# Helical minibinder recognition of an actinomycete PsrA protein

The target was PsrA from Actinomycetes, a protein containing a tetracycline repressor-like C-terminal domain. The sequence used may represent a single domain of it.

Target sequence: MTAAASVNVAAVTTAFGGRSALIDALFARLMKPINDERARRYAALGGQPCVSDITRAFFEPLAVVNPEDGSATSALLRLLVTDPDTAPIDRLLRDPGIAQFDELLAQALSKLPAKDRVERIRHAVGTALSVTAWSKEENGLRPGRALNSLLAFINAGIAAPS

The site was a largely helical surface with hydrophobic side chains among charged ones, and its partner was a 93-residue minibinder.

Starting binder sequence: SDEVDKLLKEMDEVIKEYEEDPNADPEEFIEKVSSISKRIYDELKKNEVPDEVLAEVADEILDILLLILKNGIKSEYIDKIKDLNIKIAGILN

Predicted complex (target, then binder):
């Protein structure tokens, strides 16, 4: 259930391989409590969760876990986006919380080919990155209206026909 | 060893520069500390410091840097870096 927590040990051994590795290591540490909450929410989902339940479980922790850390989250995401060793979405997709999110979406969208599902996940993560990294809010992504608006957009895209 | 002592002195100089500047940029400080930490890490590895000790040092530095990113540069975090520098100096002695 929480197998993702051990991935951070590998990041520690490479943390000083340059600016990009530092950003990855700091991001992994910041994301640990968020991924613990994601794991708890995934475990609370029913047997056949819908897309909107799954995306809320994945994205809402960004807004509600350690809200005082929101400015650090936004700062790290800005460092990640402006890093000349580019590939910010690919770096975010290495986050341990992605694997179970992908597995749950595979079940909920069982007729969608895996290649298309991965691309929709990339779009969803990219949208959330844009909102969080460039937010005027000092605490990053806030719960309530802003989060619900983001989720409505993401859900429409992830659940789209094709 | 002499190379580690030089790097620890360089770290102390960076700390003093940013400790005395009330407008210091935490992201700039983090990057400078990380750069010196990399060279210290590489030197400890050259001196065959065990991997578990290297991982502990890296882990402590990363925790401190994240606190600085969250909360800005504060004297208590500077003190943690100074304490870690003393610990590092002791590893090769």

In the starting complex, binder helices 2 and 3 surrounded target Phe16 and covered target Leu22, Leu26 and Leu30. Salt bridges joined binder Glu31 to target Arg19, binder Asp59 and Asp63 to target Arg29, and binder Lys70 to target Asp69.

Each design was made from, and compared with, the best one so far, called the reference. All structures, gains, losses and neutral outcomes were estimated by computation, not measured.

## S34G + K70E

With S34G + K70E, the design was predicted to bind far worse than the starting reference. Binder Ser34 had rested against target Leu22, while binder Lys70 had paired with target Asp69 and touched Ala72. No reliable binding mode emerged. Glycine can destabilize a helix and glutamate could repel the aspartate, so either may have contributed. Neither was kept.

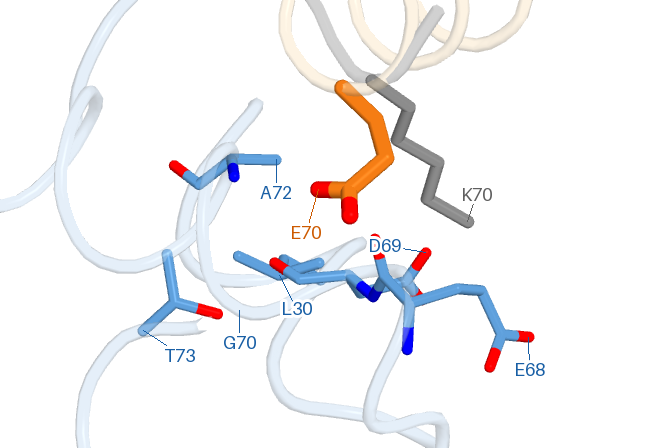
K70E overlaid on the reference pose, with the old side chain gray, the new one orange and target residues, including Asp69 and Ala72, blue. Each close-up shows one of several predicted models, with close polar atoms joined by dashes; some don't hold up in repeat predictions, and the text doesn't count them.

## D63P

D63P was computed to be strongly unfavorable and was discarded. Binder Asp63 had formed a salt bridge with target Arg29, and the new design could not be placed with confidence. Proline removes both the charge and a backbone hydrogen-bond donor, so it probably disturbed helix 3 as well as the ion pair.

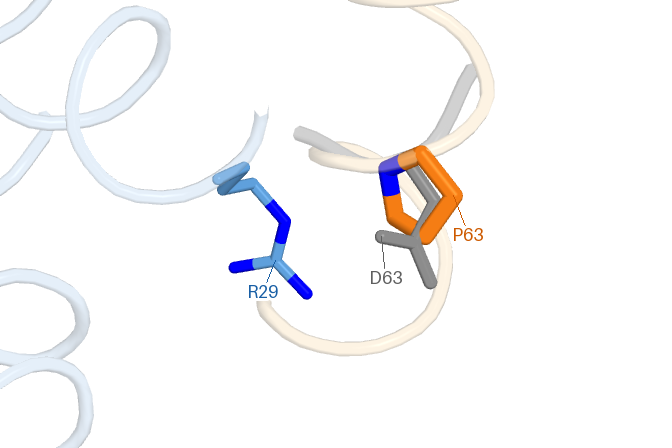
D63P overlaid on the reference pose beside target Arg29.

## E31R + D63R

Computed binding went down sharply with E31R + D63R, and the reference stood. Binder Glu31 and Asp63 had paired with target Arg19 and Arg29, respectively. The new complex was poorly defined, but repulsion is a plausible explanation, since both substitutions put positive charge where an acid had faced an arginine.

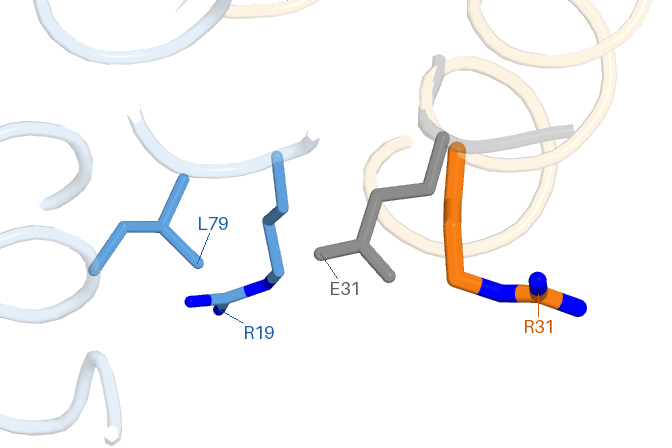
E31R superimposed on the reference pose near target Arg19 and Leu79.

## I30R + E31D + I61V + L62K

The combination I30R + E31D + I61V + L62K was predicted to be tolerated, with little net change. Binder Ile30 had only grazed target Leu22 and Leu26; Arg30 lay against Leu22 but near the like charge of target Arg19, with which binder residue 31 no longer paired. Binder residue 61 moved from target Phe16 to Ala15. Binder Lys62 gave up leucine's contacts with target Ala25 and Leu26, lying against Thr14 and Ala15 and close to positively charged Arg29.

The binder shifted, losing the bridge from its Asp59 to target Arg29. New interactions may have compensated: binder Glu27 paired with target Arg19, and binder Ser34 hydrogen-bonded to the target Ala15 backbone. The design was not adopted.

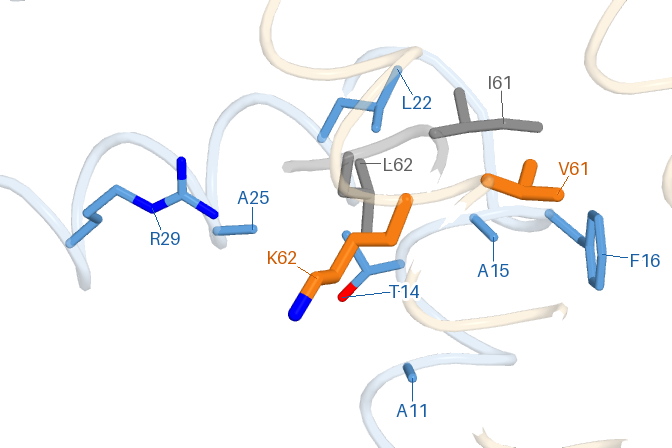
L62K and I61V with target Thr14, Ala15, Phe16 and Arg29.

## K38D + D59E + D63E + L69A

K38D + D59E + D63E + L69A gave a much poorer predicted binder, which was set aside. Binder Lys38 had lain along target Phe16 and Gly17, the two binder aspartates had engaged target Arg29, and binder Leu69 had touched target Ala72 and Leu76. Shorter side chains at 38 and 69 could have reduced packing, and longer acids could have misaligned the ion pairs, but there was no dependable structure to confirm this.

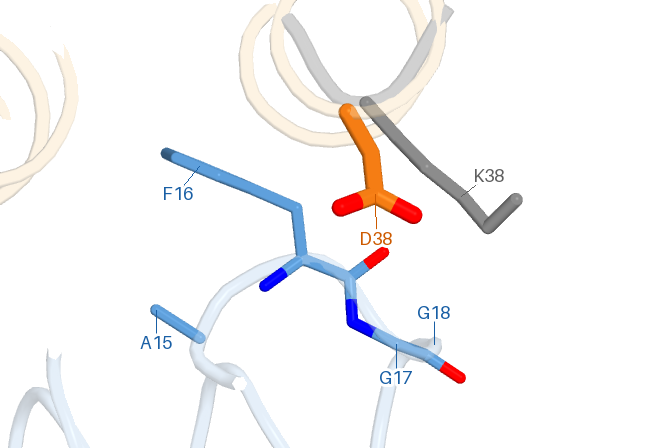
K38D overlaid on the reference pose by target Phe16 and Gly17.

## E27P + E31K + D63E + L69A

Together, E27P + E31K + D63E + L69A were predicted to be severely damaging. Binder Glu27 had contacted target Leu79, and binder Glu31 had paired with target Arg19. A helical proline and a charge reversal now accompanied two substitutions from the preceding design. The binding mode was uncertain, no single cause could be assigned, and the reference remained.

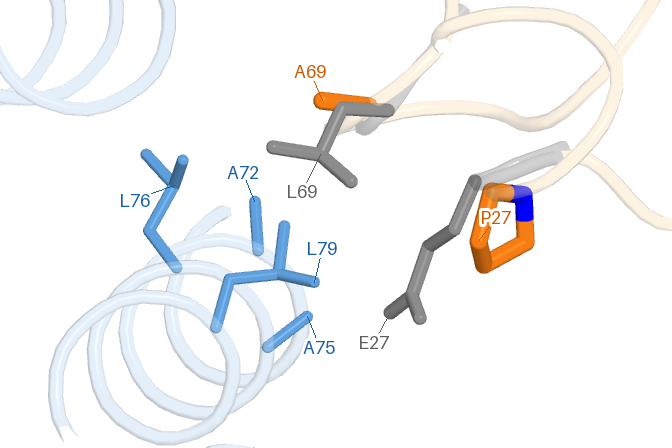
L69A and E27P on the reference pose, with target Ala72, Leu76 and Leu79.

## D63E

On its own, D63E was predicted to bind far worse and was rejected. Binder Asp63 had bridged to target Arg29, whereas glutamate gave no trustworthy complex. The charge was preserved and only one methylene group added, suggesting that this position depended on side-chain length as well as charge. This substitution might have sufficed to impair the two preceding designs.

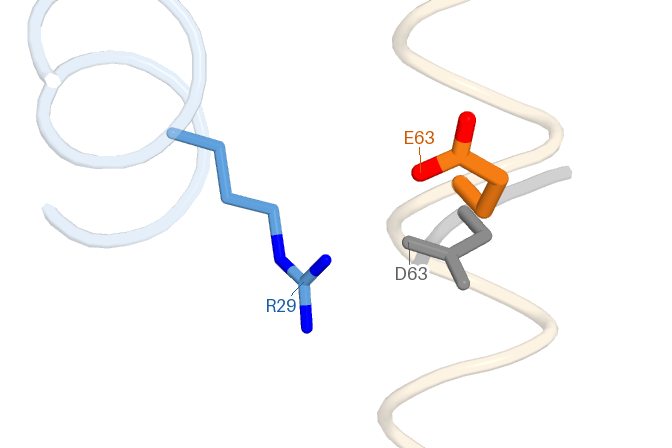
D63E beside target Arg29.

## I30Y + K38I + A58S + K70E

For I30Y + K38I + A58S + K70E, computed binding fell steeply, and nothing was carried forward. Binder Lys38 and Ala58 had both flanked target Phe16, while binder Ile30 had made only marginal contact. The new contacts could not be established. Altered packing and the repeated charge reversal opposite target Asp69 were both possible causes.

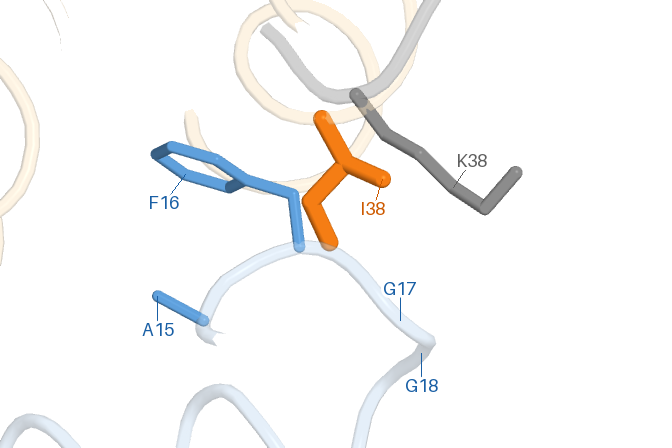
K38I superimposed on the reference pose near target Phe16 and Gly17.

## S34L + A55D + D59E + N85F

The design carrying S34L + A55D + D59E + N85F was a poorer predicted binder and was dropped. Binder Ser34 had touched target Leu22, binder Ala55 had brushed target Val12, and binder Asp59 had paired with target Arg29. Asn85, on binder helix 4, had no consistent partner. Without a reliable placement, the contacts did not explain the decline.

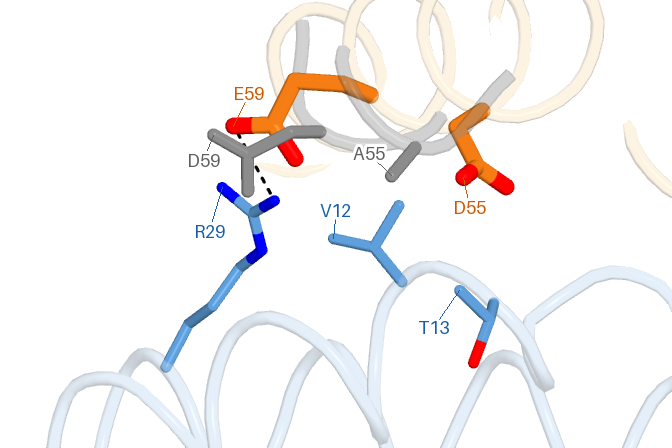
D59E and A55D with target Val12, Thr13 and Arg29.

## E31D

E31D alone was predicted to bind better and became the reference. Binder Asp31 preserved glutamate's salt bridge with target Arg19. Elsewhere, binder Asp25 gained a bridge to target Lys136, and binder Leu65 met target Leu26. The shorter acid may have let the surfaces settle together more favorably. Context evidently mattered, since Asp31 had made no steady contact in the earlier combination.

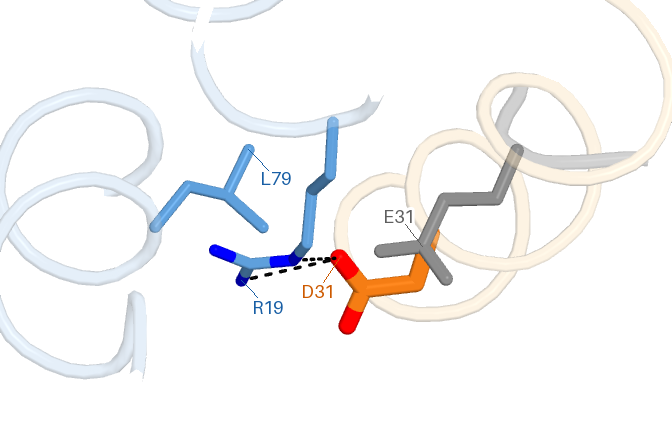
E31D with target Arg19 and Leu79.

## E27Q + S34H + A58V + L69V

Adding E27Q + S34H + A58V + L69V was computed to be favorable, and all four entered the reference. In the E31D design, binder Glu27 had paired with target Arg78 and touched Ala75 and Leu79; Gln27 instead met target Thr82. Binder Ser34 had contacted target Arg19 and Leu22, whereas His34 lay against target Phe16 and Leu22 and hydrogen-bonded to the Ala15 backbone, a dual role suited to its polar ring.

Binder Val58 kept alanine's partners, target Val12 and Phe16. Binder residue 69 exchanged target Ala72 and Leu76 for Leu79, and the backbones of binder Val69 and Lys70 hydrogen-bonded to target Arg78. As the binder shifted, its Asp51 reached target Val9 and the bridge to target Lys136 disappeared. No one substitution could be credited.

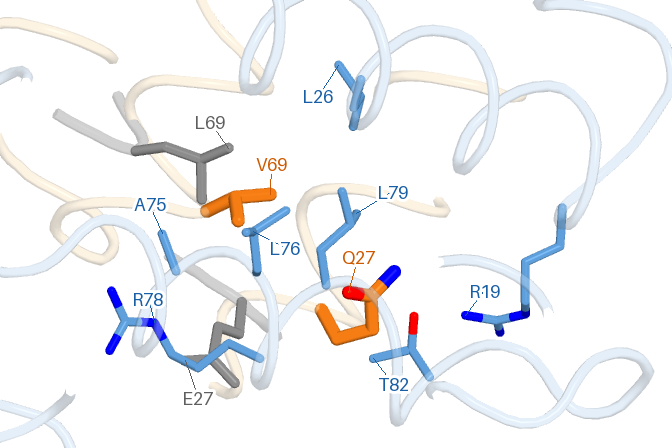
L69V and E27Q with target Leu76, Arg78, Leu79 and Thr82.

## L66I

Computed binding went down with L66I, so leucine was retained. Binder Leu66 had packed against target Arg29 and Leu30, while isoleucine touched Leu26 and Leu30. Binder Leu65 lost target Leu26, although binder Lys70 gained target Leu30. The two isomers are similarly hydrophobic, so branching nearer the backbone probably fitted this surface less well.

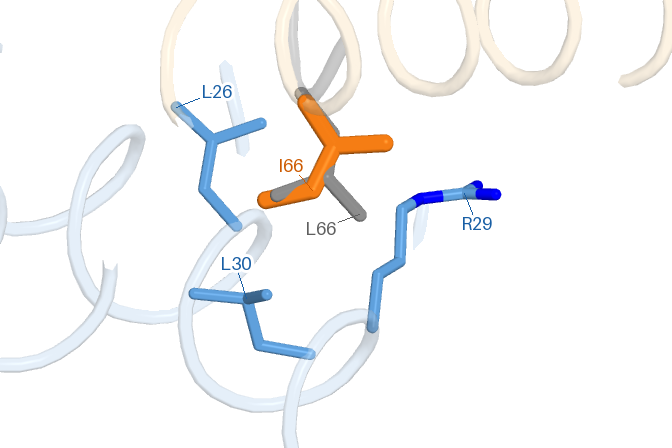
L66I among target Leu26, Arg29 and Leu30.

## H34I + V69L

H34I + V69L was predicted to be highly damaging and was not kept. Binder His34 had bonded to the target Ala15 backbone, and binder Val69 had engaged target Arg78 and Leu79; their replacements yielded no well-defined complex. Isoleucine cannot form a side-chain hydrogen bond, and leucine may have suited the shifted arrangement poorly, but the effects were not separated.

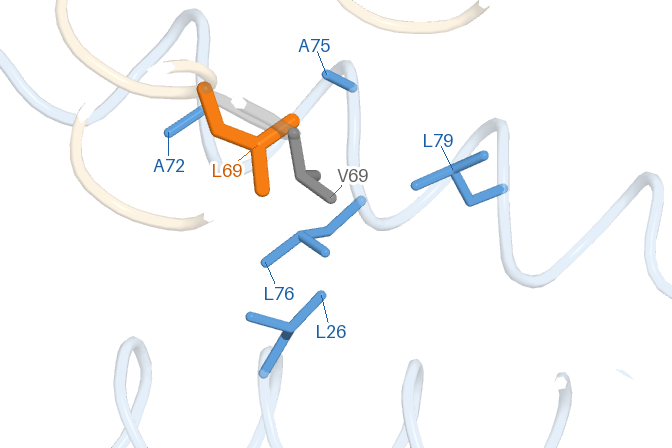
V69L overlaid on the reference pose near target Ala75, Leu76 and Leu79.

## V58A

The reversion V58A left computed binding essentially unchanged. Binder Ala58 still touched target Phe16 but lacked valine's contact with target Val12, which therefore seemed to contribute little. The reference kept Val58.

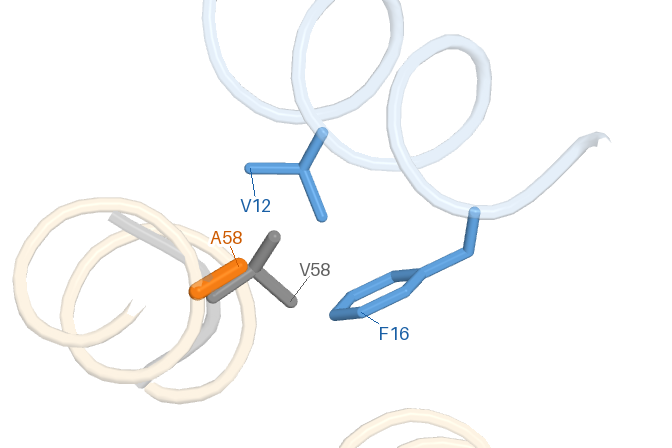
V58A beside target Val12 and Phe16.

## Q27F + N71Q

Q27F + N71Q produced a better predicted binder, which became the reference. Binder Gln27 had touched only target Thr82, whereas Phe27 also covered target Arg78 and Leu79, whose side chains offer an aromatic ring a broad packing surface. Binder Asn71 had scarcely reached target Asp69; the longer Gln71 lay against it and hydrogen-bonded to its backbone. Binder Asp31 added packing against target Arg19, while binder Leu62 and Leu65 lost target Leu26. Either substitution, or both, could have supplied the gain.

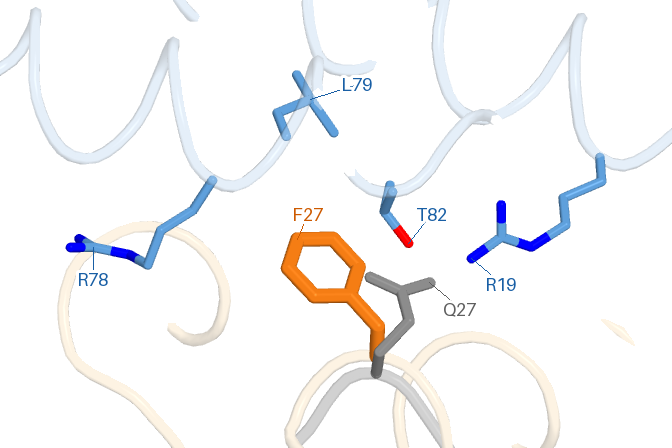
Q27F with target Arg78, Leu79 and Thr82.

## F27G

With F27G, the design was predicted to bind worse, and phenylalanine stayed. Binder Gly27 maintained none of the ring's contacts with target Arg78, Leu79 and Thr82, although binder Leu62 regained target Leu26. This supported a role for the ring, though glycine's low helix propensity may also have mattered.

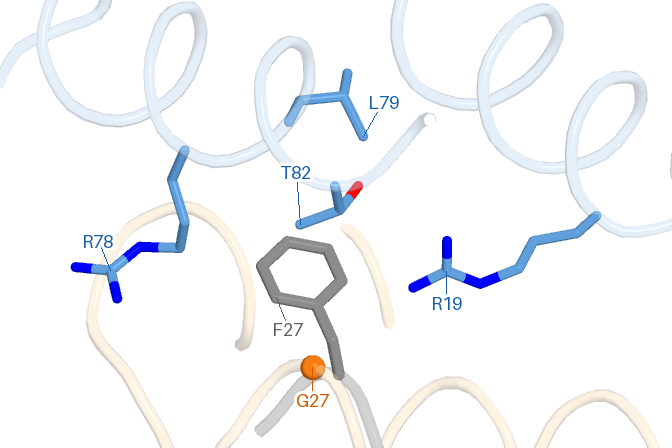
F27G with target Arg78, Leu79 and Thr82.

## V69L + Q71N

The double reversion V69L + Q71N was computed to be very unfavorable and was discarded. Binder Leu69 kept the backbone hydrogen bond to target Arg78 and the contact with Leu79, but lacked valine's contact with target Ala75. Binder Asn71 lost the hydrogen bond to target Asp69. Packing also lapsed between binder Phe27 and target Leu79, and between binder Asp31 and target Arg19, suggesting that the pair disturbed the seating of helix 2 as well.

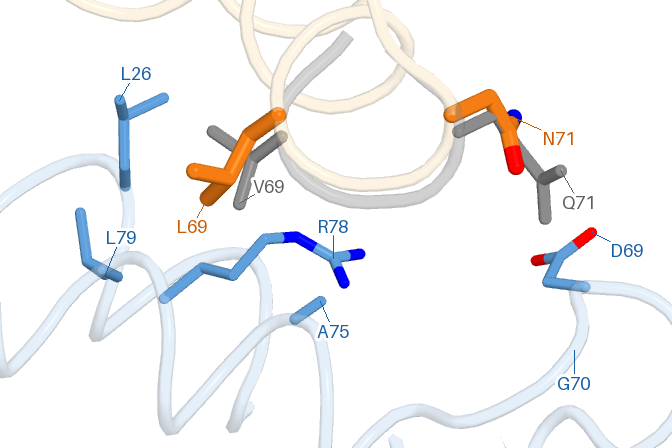
V69L and Q71N with target Asp69, Ala75, Arg78 and Leu79.

## E27F + E31D + S34H + A58V + L69V + N71Q

The best design overall carried these six substitutions and was predicted to bind far better than the starting binder, with a confidently modelled interface.

Final binder sequence: SDEVDKLLKEMDEVIKEYEEDPNADPFEFIDKVHSISKRIYDELKKNEVPDEVLAEVVDEILDILLLIVKQGIKSEYIDKIKDLNIKIAGILN

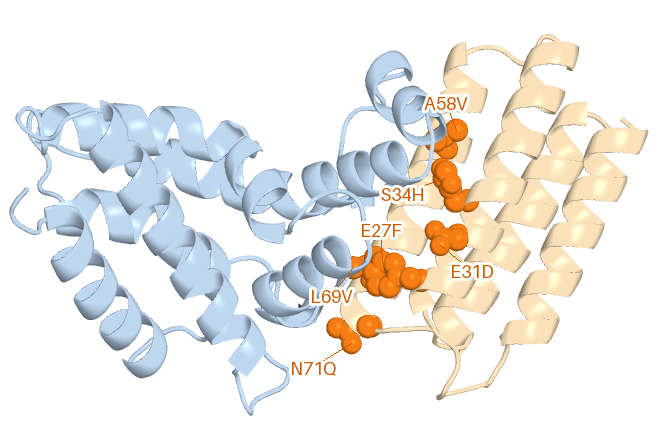
The final complex, with the target pale blue, the binder pale orange and side chains that differ from the start as orange spheres.

## What the target wants from a binder

The predictions favored hydrophobic packing flanked by short acids: binder Asp31 opposite target Arg19, and binder Asp59 and Asp63 opposite target Arg29. Binder His34, Ser37, Lys38, Tyr41 and either valine or alanine at 58 surrounded target Phe16, while binder Leu62 and Leu66 lay along target Arg29. Toward target Arg78, Leu79 and Asp69, the favored binder offered an aromatic ring at 27, valine at 69, lysine at 70 and glutamine at 71. Support for His34, Asp59, Val69, Lys70 and Gln71 came only from contacts and combined substitutions.

The predictions disfavored glutamate or proline at binder position 63, isoleucine at 66 and glycine at 27. Combinations that reversed the charge at 31, 63 or 70, or restored leucine at 69 after the binder had shifted, also fared poorly. Side-chain length and branching appeared to matter even where charge or hydrophobicity was conserved.